The target was the PepSY-like domain-containing protein of Vaginella massiliensis.

Target sequence: MKLKNAILGFAIMLGANAFAQKTTVATSELPESARTFIVNNFGKNKIAHATKESKMGRLKEYKVYLNNGTKIEFDANGNWEEIDAKQKAVPNKIIPQKIVNHVKKAFPRAKIVKIERDRKGFDVELSNGLDLKFNPQADFLRIED

Starting antibody Fv, numbered sequentially along each chain: VH: QVQLQHSGGGLEQPGGSLRISCAASGFSVSSRDMSWVRQAPGKGLQWVSTIKSSRGRTHYADSVRGRFTVSRDTSKNMVYLQMNSLRVEDTALYYCVKVTSISYFWGQGTLVTVSS VL: DIQMTQSPATLSVSPGETVTLSCRASQSILRYAAWYRHKAGQAPMILVSGYSGRQSGAPARFSGSGYGTEFTLTITSLQSEDFAVYYCLQDFDDPWTFGQGTKVEVK

In silico complex, binder last:
């Protein structure tokens, strides 16, 4: 149980991850793809503020707060990674249709209030608190807690 | 049932290092945002750090940025807070918090004391 | 950062009373304030939030209200377990911030 590899792994993480920076950004400093995405999907809502975060001098993400409370996180290239609409529904056109259909059928009274994505798939949070997992092809995998 | 069990607190000197841990059961630490929150003696609560469910992106309060590192080990279902360059003002009861859109689940905390 | 300011700092009351605690945000957070009770030696217990109202497991005697910058927590018919410290917080914007607490103590 007390293997050298576990101890070494922790030490490596400590050394590599110590230097993160967060700074405020103006709307004009956001990637064009992020600005276009916001206009196309949230065009009524203005950006309240935005930040960027770097780790060891490398840009990792942008975080954008809209005046309706929605938070959107983008990767360094301006592709969205997370949309947290608080208690509002995430606009369906952002969400893969298979996911929209699954939630509508299985949980007709719930809304999708948060969606995250990466290469391994999608995490979807419903207004009733359930967390649903989907694969990269948007096939349903499981409900967690 | 969701449970969050803390360990690793203790006494350190200023400039020292300490790692505190949170063992989760009833959910996967990679499926939810996990946060550290602290309470200094006689003070209110202060958010310290979050590790995001997706890709393990990390965020820090300005007061700890560059000194603290949040991480997780999904195989052991653990969240860690590595605290370097400790200061007296880091003395607090540290809580691990599971975060959802409708609720927060808190562990019982672990005490970190930083004094000469 | 959004400052959360609670009042009063301390409230001395008897069991069975109804009390109202106040919290002010330094800028609008819409409805996204939450309240929790913290008793010494125990984990904080969230009572109400702007997302879902009263939390599952929180007694019905707790209710929250507010929008914009002004928020209240009302506790009807105080019970013995309610003598504790109460905190407001905002999770509308990063970083999430907390009020300094209101201590509710027995008269």
């Amino acid at each position: 149980m007390k293997l050298k590899n576990a101890i070494l792994g922790f030490a490596i993480m400590l050394g590599a991850n110590a230097f993160a920076q967060k700074t405020t950004v103006a709307t004009s400093e956001l990637p064009e793809s992020a600005r276009t995405f916001i206009v196309n999907n949230f065009g009524k809502n203005k950006i309240a503020h935005a930040t960027k975060e770097s780790k060891m001098g490398r840009l990792k993400e942008y975080k954008v707060y809209l005046n309706n409370g929605t938070k959107i996180e983008f990767d360094a290239n301006g592709n969205w990674e997370e949309i947290d609409a608080k208690q509002k529904a995430v606009p369906n056109k952002i969400i893969p249709q298979k996911i929209v259909n699954h939630v509508k059928k299985a949980f007709p009274r719930a809304k999708i209030v948060k969606i995250e994505r990466d290469r391994k798939g999608f995490d979807v949070e419903l207004s009733n608190g359930l967390d649903l997992k989907f694969n990269p092809q948007a096939d349903f995998l499981r409900i967690e807690d | 049932q969701v449970q969050l069990q803390h360990s690793g607190g203790g006494l350190e000197q200023p400039g020292g290092s300490l790692r505190i841990s949170c063992a989760a059961s009833g959910f996967s630490v990679s499926s939810r945002d996990m946060s550290w929150v602290r309470q200094a003696p006689g003070k209110g609560l202060q958010w310290v750090s979050t590790i995001k469910s997706s890709r393990g992106r990390t965020h820090y309060a300005d007061s700890v940025r560059g000194r603290f590192t949040v991480s997780r080990d999904t195989s052991k279902n653990m969240v860690y807070l590595q605290m370097n360059s400790l200061r007296v003002e880091d003395t607090a009861l540290y809580y691990c918090v599971k975060v959802t859109s409708i609720s927060y689940f808190w562990g019982q905390g672990t005490l970190v004391t930083v004094s000469s | 950062d959004i400052q959360m300011t609670q009042s009063p700092a301390t409230l001395s009351v008897s069991p069975g009373e109804t009390v109202t605690l106040s919290c002010r945000a330094s800028q609008s957070i819409l409805r996204y304030a939450a309240w929790y009770r913290h008793k010494a030696g125990q984990a904080p217990m969230i009572l109400v939030s702007g997302y879902s109202g009263r939390q599952s497991g929180a007694p019905a005697r707790f209710s929250g209200s507010g929008y914009g910058t002004e928020f209240t927590l009302t506790i009807t018919s105080l019970q013995s377990e309610d003598f504790a410290v109460y905190y407001c917080l905002q999770d509308f914007d990063d970083p999430w911030t907390f009020g300094q607490g209101t201590k509710v103590e027995v008269k």

All structures and binding outcomes described here came from computational prediction and were not measured.

The first step changed light tyrosine 32 to glutamate, and predicted affinity stayed about the same. The tyrosine, in CDR-L1, had rested against target Lys86, whereas the glutamate only grazed Lys86 and Gly69, forming no salt bridge. The antibody shifted, and the side-chain hydrogen bond of heavy Ser101 moved from target Glu125 to Asp84. Losses and gains apparently balanced, and the mutation was not kept.

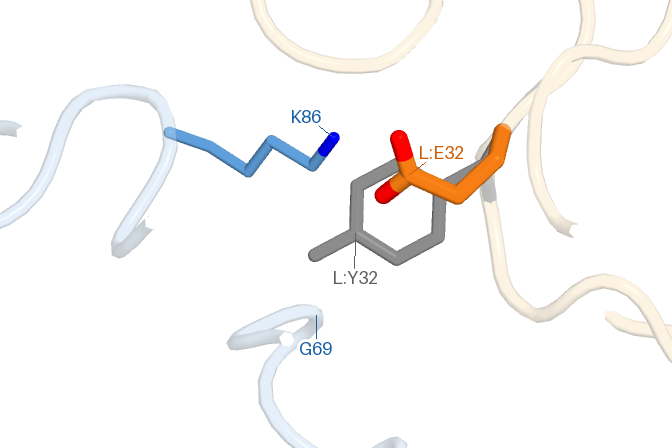
Light tyrosine 32 to glutamate near target Gly69 and Lys86, with the old binder laid onto the new pose, the old side chain gray, the new one orange and the target's residues blue. The close-ups each come from a single predicted structure, whose polar contacts are dashed; the discussion ignores those that don't recur across predictions.

Mutating heavy arginine 32 to tyrosine lowered predicted affinity. The CDR-H1 arginine had donated a hydrogen bond to the backbone of target Gly129, in an acidic neighborhood that includes Glu125 and Asp131. The mutant could not be placed reliably, so its contacts were unknown, but a neutral ring plausibly suited this patch less than a flexible, positive side chain. The arginine stayed.

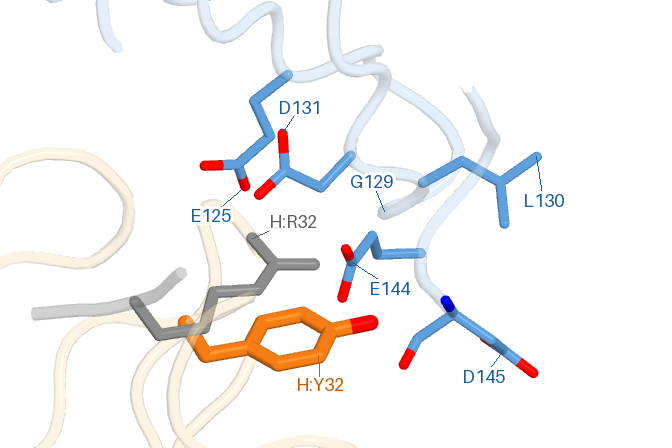
Heavy arginine 32 to tyrosine, with target Glu125, Gly129, Asp131 and Glu144.

Next, light aspartate 94 went to isoleucine, with no appreciable change in the modelled interface. The CDR-L3 aspartate had formed a salt bridge with target Lys63 and hydrogen bonds with Tyr65, while isoleucine only brushed Lys22 and Lys63. New packing of light Phe92 against target Tyr65 and Lys86 may have compensated. The starting sequence remained the working design.

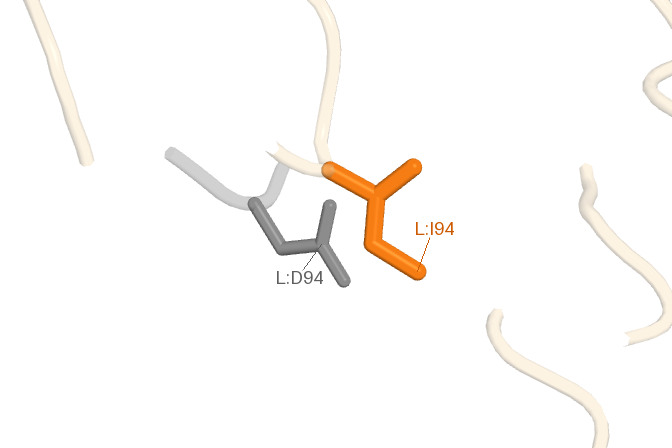
Light aspartate 94 to isoleucine, with the old binder laid onto the new pose and no target residue near enough to draw.

The modelled interface deteriorated when light leucine 30 was changed to glutamine. Leucine had lain against Asn68 in a target loop, and the glutamine variant had no dependable binding geometry. The longer, polar side chain may have fitted that loop poorly, and it was discarded.

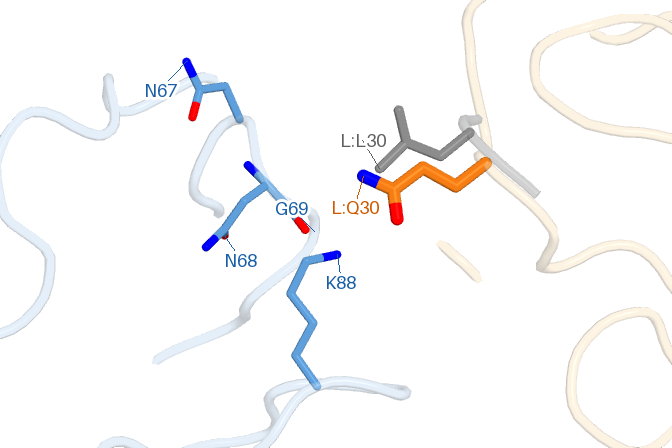
Light leucine 30 to glutamine, beside target Asn67, Asn68 and Gly69.

Heavy isoleucine 102 to phenylalanine gave lower predicted affinity. This CDR-H3 residue had sat against target Gly129, where the absence of a side chain allows a close approach to the backbone. A rigid ring may have been awkward there, although the model settled on no trustworthy arrangement that could confirm it. Isoleucine was retained.

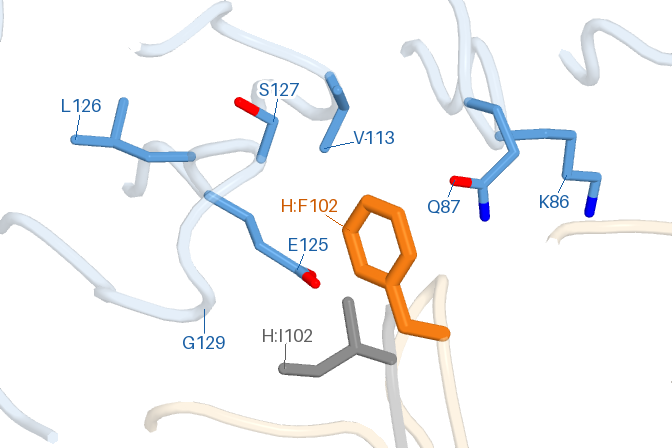
Heavy isoleucine 102 to phenylalanine, with target Val113, Glu125, Ser127 and Gly129.

The following step combined heavy lysine 52 to arginine with light tyrosine 51 to leucine, and the modelled interface deteriorated. In CDR-H2, the lysine had paired with target Glu82 while lying near the like charges of Lys71 and Lys114. In CDR-L2, the tyrosine had leaned on target Lys86 and hydrogen-bonded to Gln87 through its backbone. With the mutant's placement uncertain and both residues changed, neither could be blamed individually. Both mutations were dropped.

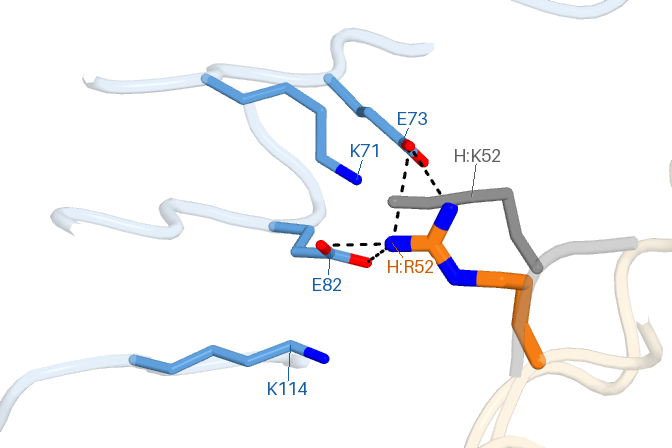
Heavy lysine 52 to arginine, among target Lys71, Glu73, Glu82 and Lys114.

Heavy arginine 32 to lysine, together with heavy isoleucine 102 to leucine, also lowered predicted affinity. Both original residues had contacted target Gly129, and the new pair yielded no reliable complex. The mutations preserved charge and hydrophobicity, so this site may depend on exact shape, such as arginine's guanidinium group or isoleucine's branching. Their effects could not be separated, and neither was kept.

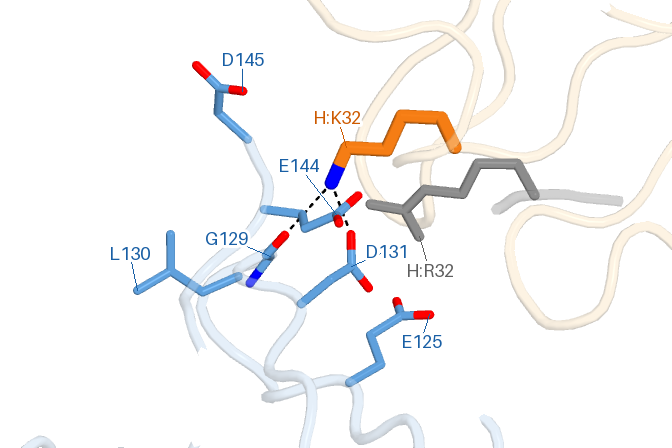
Heavy arginine 32 to lysine, with target Glu125, Gly129, Asp131 and Glu144.

With light proline 95 changed to alanine, predicted affinity was higher. Either residue made only glancing contact with target Lys22, but light Tyr32 gained a hydrogen bond to target Gln87. Removing proline's backbone constraint may have let CDR-L3 and its neighbors settle more favorably. This variant became the working design.

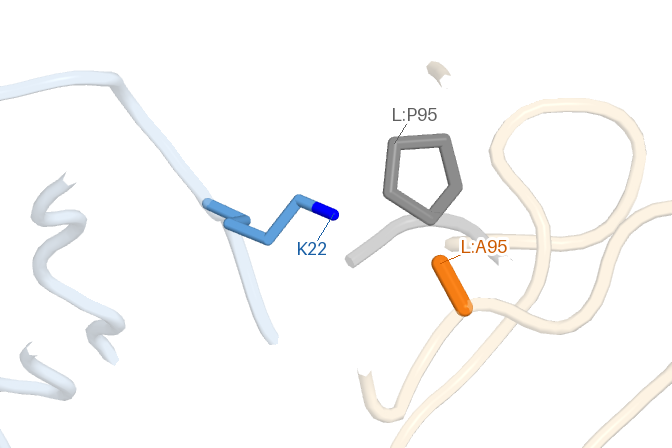
Light proline 95 to alanine, near target Lys22.

Light tyrosine 51 to phenylalanine improved the modelled interface and was carried forward. The ring kept its contact with target Lys86, the backbone kept its hydrogen bond to Gln87, and phenylalanine also reached Gly69. The antibody shifted so that heavy Arg32 lay against target Glu125 and Asp131 and heavy Ser101 bonded to Asp84, while heavy Lys52 moved away from the like charge of target Lys114. Losing the hydroxyl seemed to permit a better fit across both chains, despite some lost contacts.

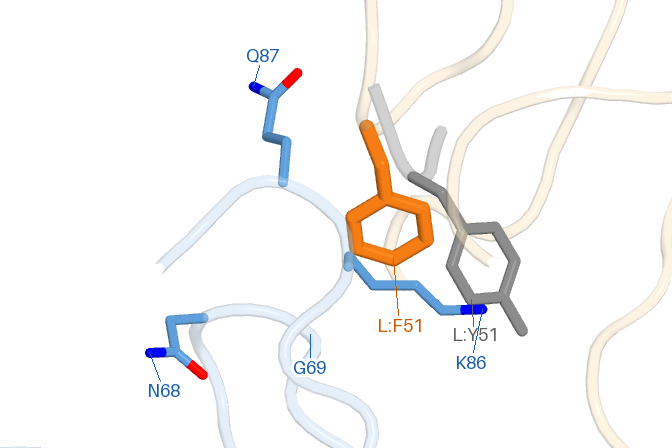
Light tyrosine 51 to phenylalanine, with target Asn68, Gly69, Lys86 and Gln87 and the old binder laid onto the new pose.

Predicted affinity was lower after heavy serine 30 to aspartate and light tyrosine 32 to tryptophan were introduced together. The serine had scarcely reached target Lys133, and the aspartate put a negative charge near Glu144. The tyrosine had by now nestled against target Tyr65 and Lys86 and bonded to the Gly69 backbone, whereas tryptophan lay against Lys86 and Gln87 without that bond. The antibody moved, undoing the recent gains at heavy Arg32 and Ser101. Repulsion, added bulk or both could have been responsible, and the pair was set aside.

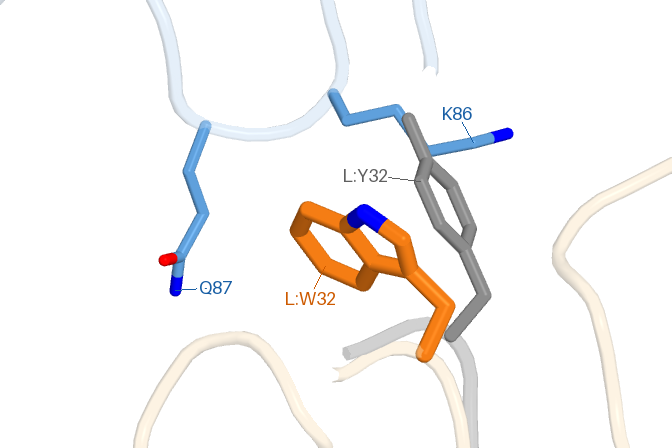
Light tyrosine 32 to tryptophan, with target Lys86 and Gln87 and the old binder laid onto the new pose.

Changing heavy threonine 100 to serine raised predicted affinity. Both side chains stayed at the fringe of target Glu125, and heavy Ser31 lost a hydrogen bond to target Glu144, so the contacts did not explain the gain. Ser100 joined the working design.

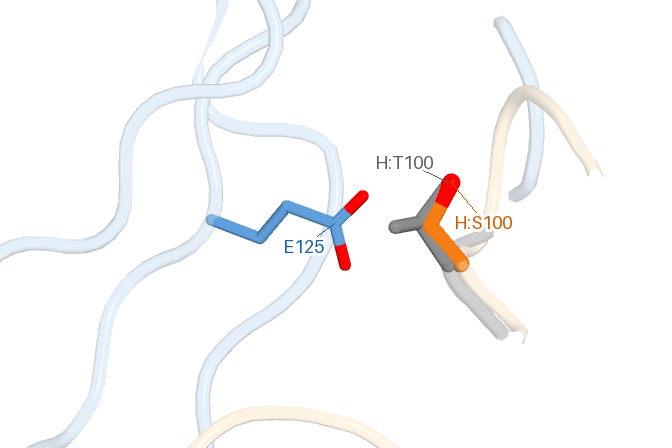
Heavy threonine 100 to serine, near target Glu125.

Heavy lysine 52 to arginine was then tried alone and left predicted affinity essentially level. In the working design the lysine lay near target Lys63 and had no salt bridge. Arginine remained near that like charge but reached Glu73 and Glu82, while heavy Arg55 lost its bridge to target Glu61. The exchange appeared to cancel out, and lysine was kept.

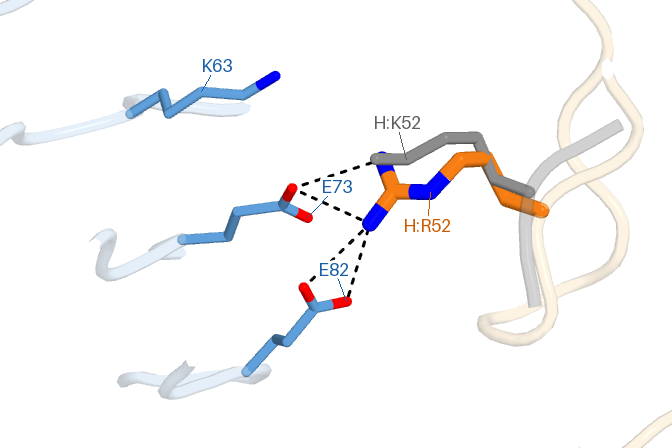
Heavy lysine 52 to arginine, with target Lys63, Glu73 and Glu82.

When heavy serine 103 became glycine, the modelled interface deteriorated. Neither residue touched the target consistently, and the added packing of heavy Arg57 on target Glu61 and heavy Ile102 on Gly129 did not account for a decline. Glycine may have made CDR-H3 too flexible. The mutation was not adopted.

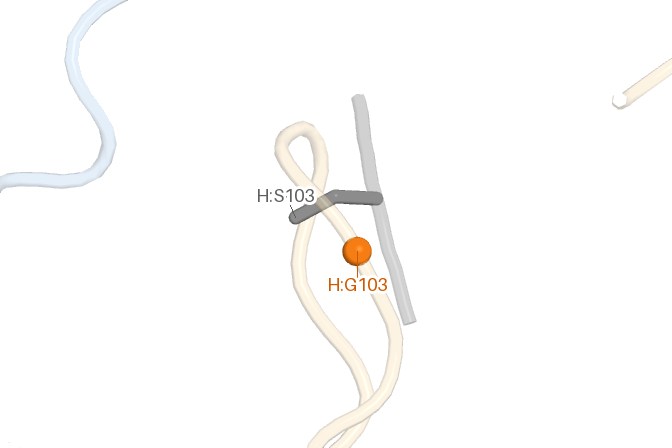
Heavy serine 103 to glycine, with no target residue near enough to draw.

Light leucine 30 to asparagine made little difference to predicted affinity. Leucine now rested on target Ala48, while asparagine bonded to the Asn67 backbone and lay against Asn68. In the shifted complex, heavy Lys52 paired with target Glu82, but heavy Arg32 lost its packing on Glu125 and heavy Arg55 its bridge to Glu61. A short amide was thus tolerated where glutamine had not been, though in a different background. Leucine stayed.

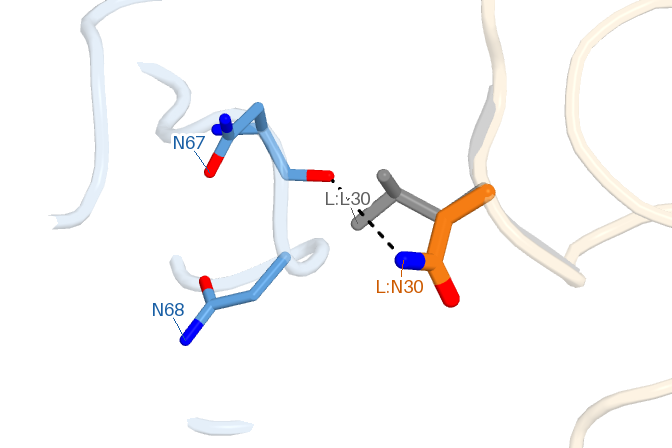
Light leucine 30 to asparagine, with target Asn67 and Asn68 and the old binder laid onto the new pose.

Returning heavy serine 100 to threonine while changing light phenylalanine 51 to asparagine lowered predicted affinity. Position 100 remained marginal to target Glu125. The phenylalanine had covered target Asn68 and Gly69, but asparagine only skimmed Lys86 and Gln87, and the accompanying shift broke the salt bridge from heavy Arg32 to target Asp131. Loss of the ring probably mattered, but threonine had already fared worse than serine, so the cost could not be assigned to asparagine alone. The working design was unchanged.

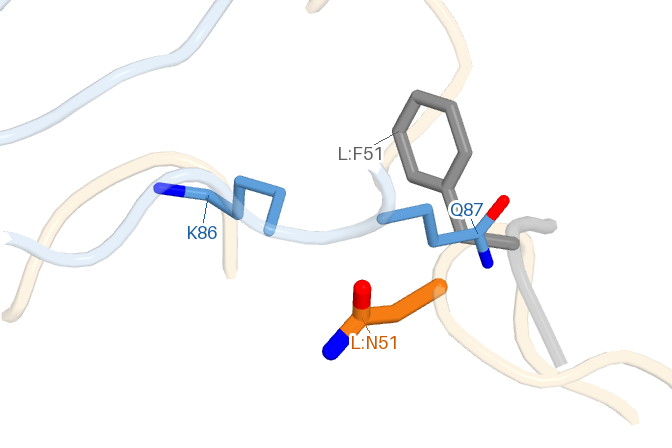
Light phenylalanine 51 to asparagine, with target Lys86 and Gln87 and the old binder laid onto the new pose.

Heavy lysine 52 to arginine, paired with light alanine 33 to phenylalanine, improved the modelled interface, and both were kept. Arginine again added bridges to target Glu73 and Glu82, with Lys63 and Lys71 nearby. Light position 33, in CDR-L1, made no lasting target contact before or after. Heavy Arg57 gained a bridge to target Glu81 and light framework Tyr67 bonded to the target's Asn67 backbone, while heavy Arg55 lost its bridge to Glu61. Since arginine alone had made no difference, Phe33 probably contributed indirectly, perhaps by repositioning the light loops, but it was never tried without the arginine.

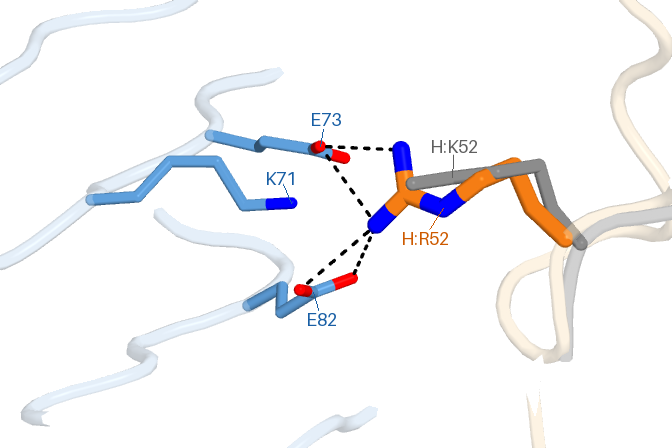
Heavy lysine 52 to arginine, with target Lys71, Glu73 and Glu82.

The best design overall carried heavy Arg52 and Ser100 and light Phe33, Phe51 and Ala95. Its predicted affinity was far higher than that of the starting design, and its interface was modelled with confidence.

Final sequence: VH: QVQLQHSGGGLEQPGGSLRISCAASGFSVSSRDMSWVRQAPGKGLQWVSTIRSSRGRTHYADSVRGRFTVSRDTSKNMVYLQMNSLRVEDTALYYCVKVSSISYFWGQGTLVTVSS VL: DIQMTQSPATLSVSPGETVTLSCRASQSILRYFAWYRHKAGQAPMILVSGFSGRQSGAPARFSGSGYGTEFTLTITSLQSEDFAVYYCLQDFDDAWTFGQGTKVEVK

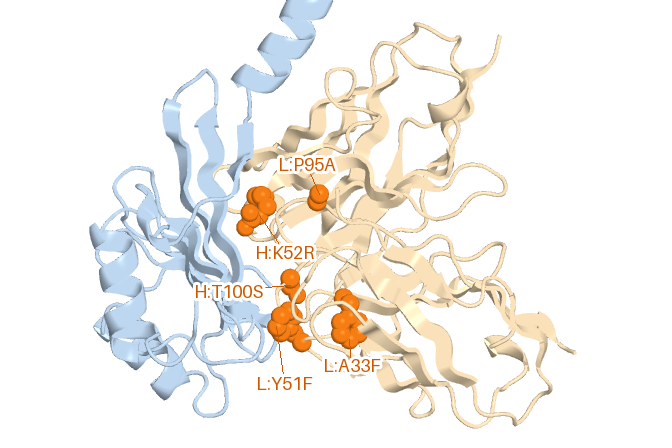
The whole final complex, with the target pale blue, the binder pale orange and the side chains that differ from the start as orange spheres.

Against this target, the predictions favored positive heavy-chain residues facing the acidic patches: Arg32 at target Glu125, Gly129 and Asp131, and Arg52, Arg55 and Arg57 at target Glu61, Glu73, Glu81 and Glu82. Small hydroxyl side chains complemented them, with heavy Ser101 bonding to target Asp84 and Glu125, and heavy Ser53 to Glu116. On the light chain, the favored design laid the rings of Tyr32, Phe51 and Phe92 over target His49, Tyr65, Gly69 and Lys86. Light Asp93 and Asp94 met target Lys22 and Lys63, although Asp94 had been replaceable in the starting design. At positions with little direct contact, the predictions preferred light Ala95, heavy Ser100 and, alongside heavy Arg52, light Phe33.

They disfavored replacing heavy Arg32 or Ile102, glycine at heavy 103 and glutamine at light 30. On the weaker evidence of paired mutations, they also argued against removing the ring at light 51, enlarging light 32 to tryptophan and placing an acid at heavy 30 near target Glu144.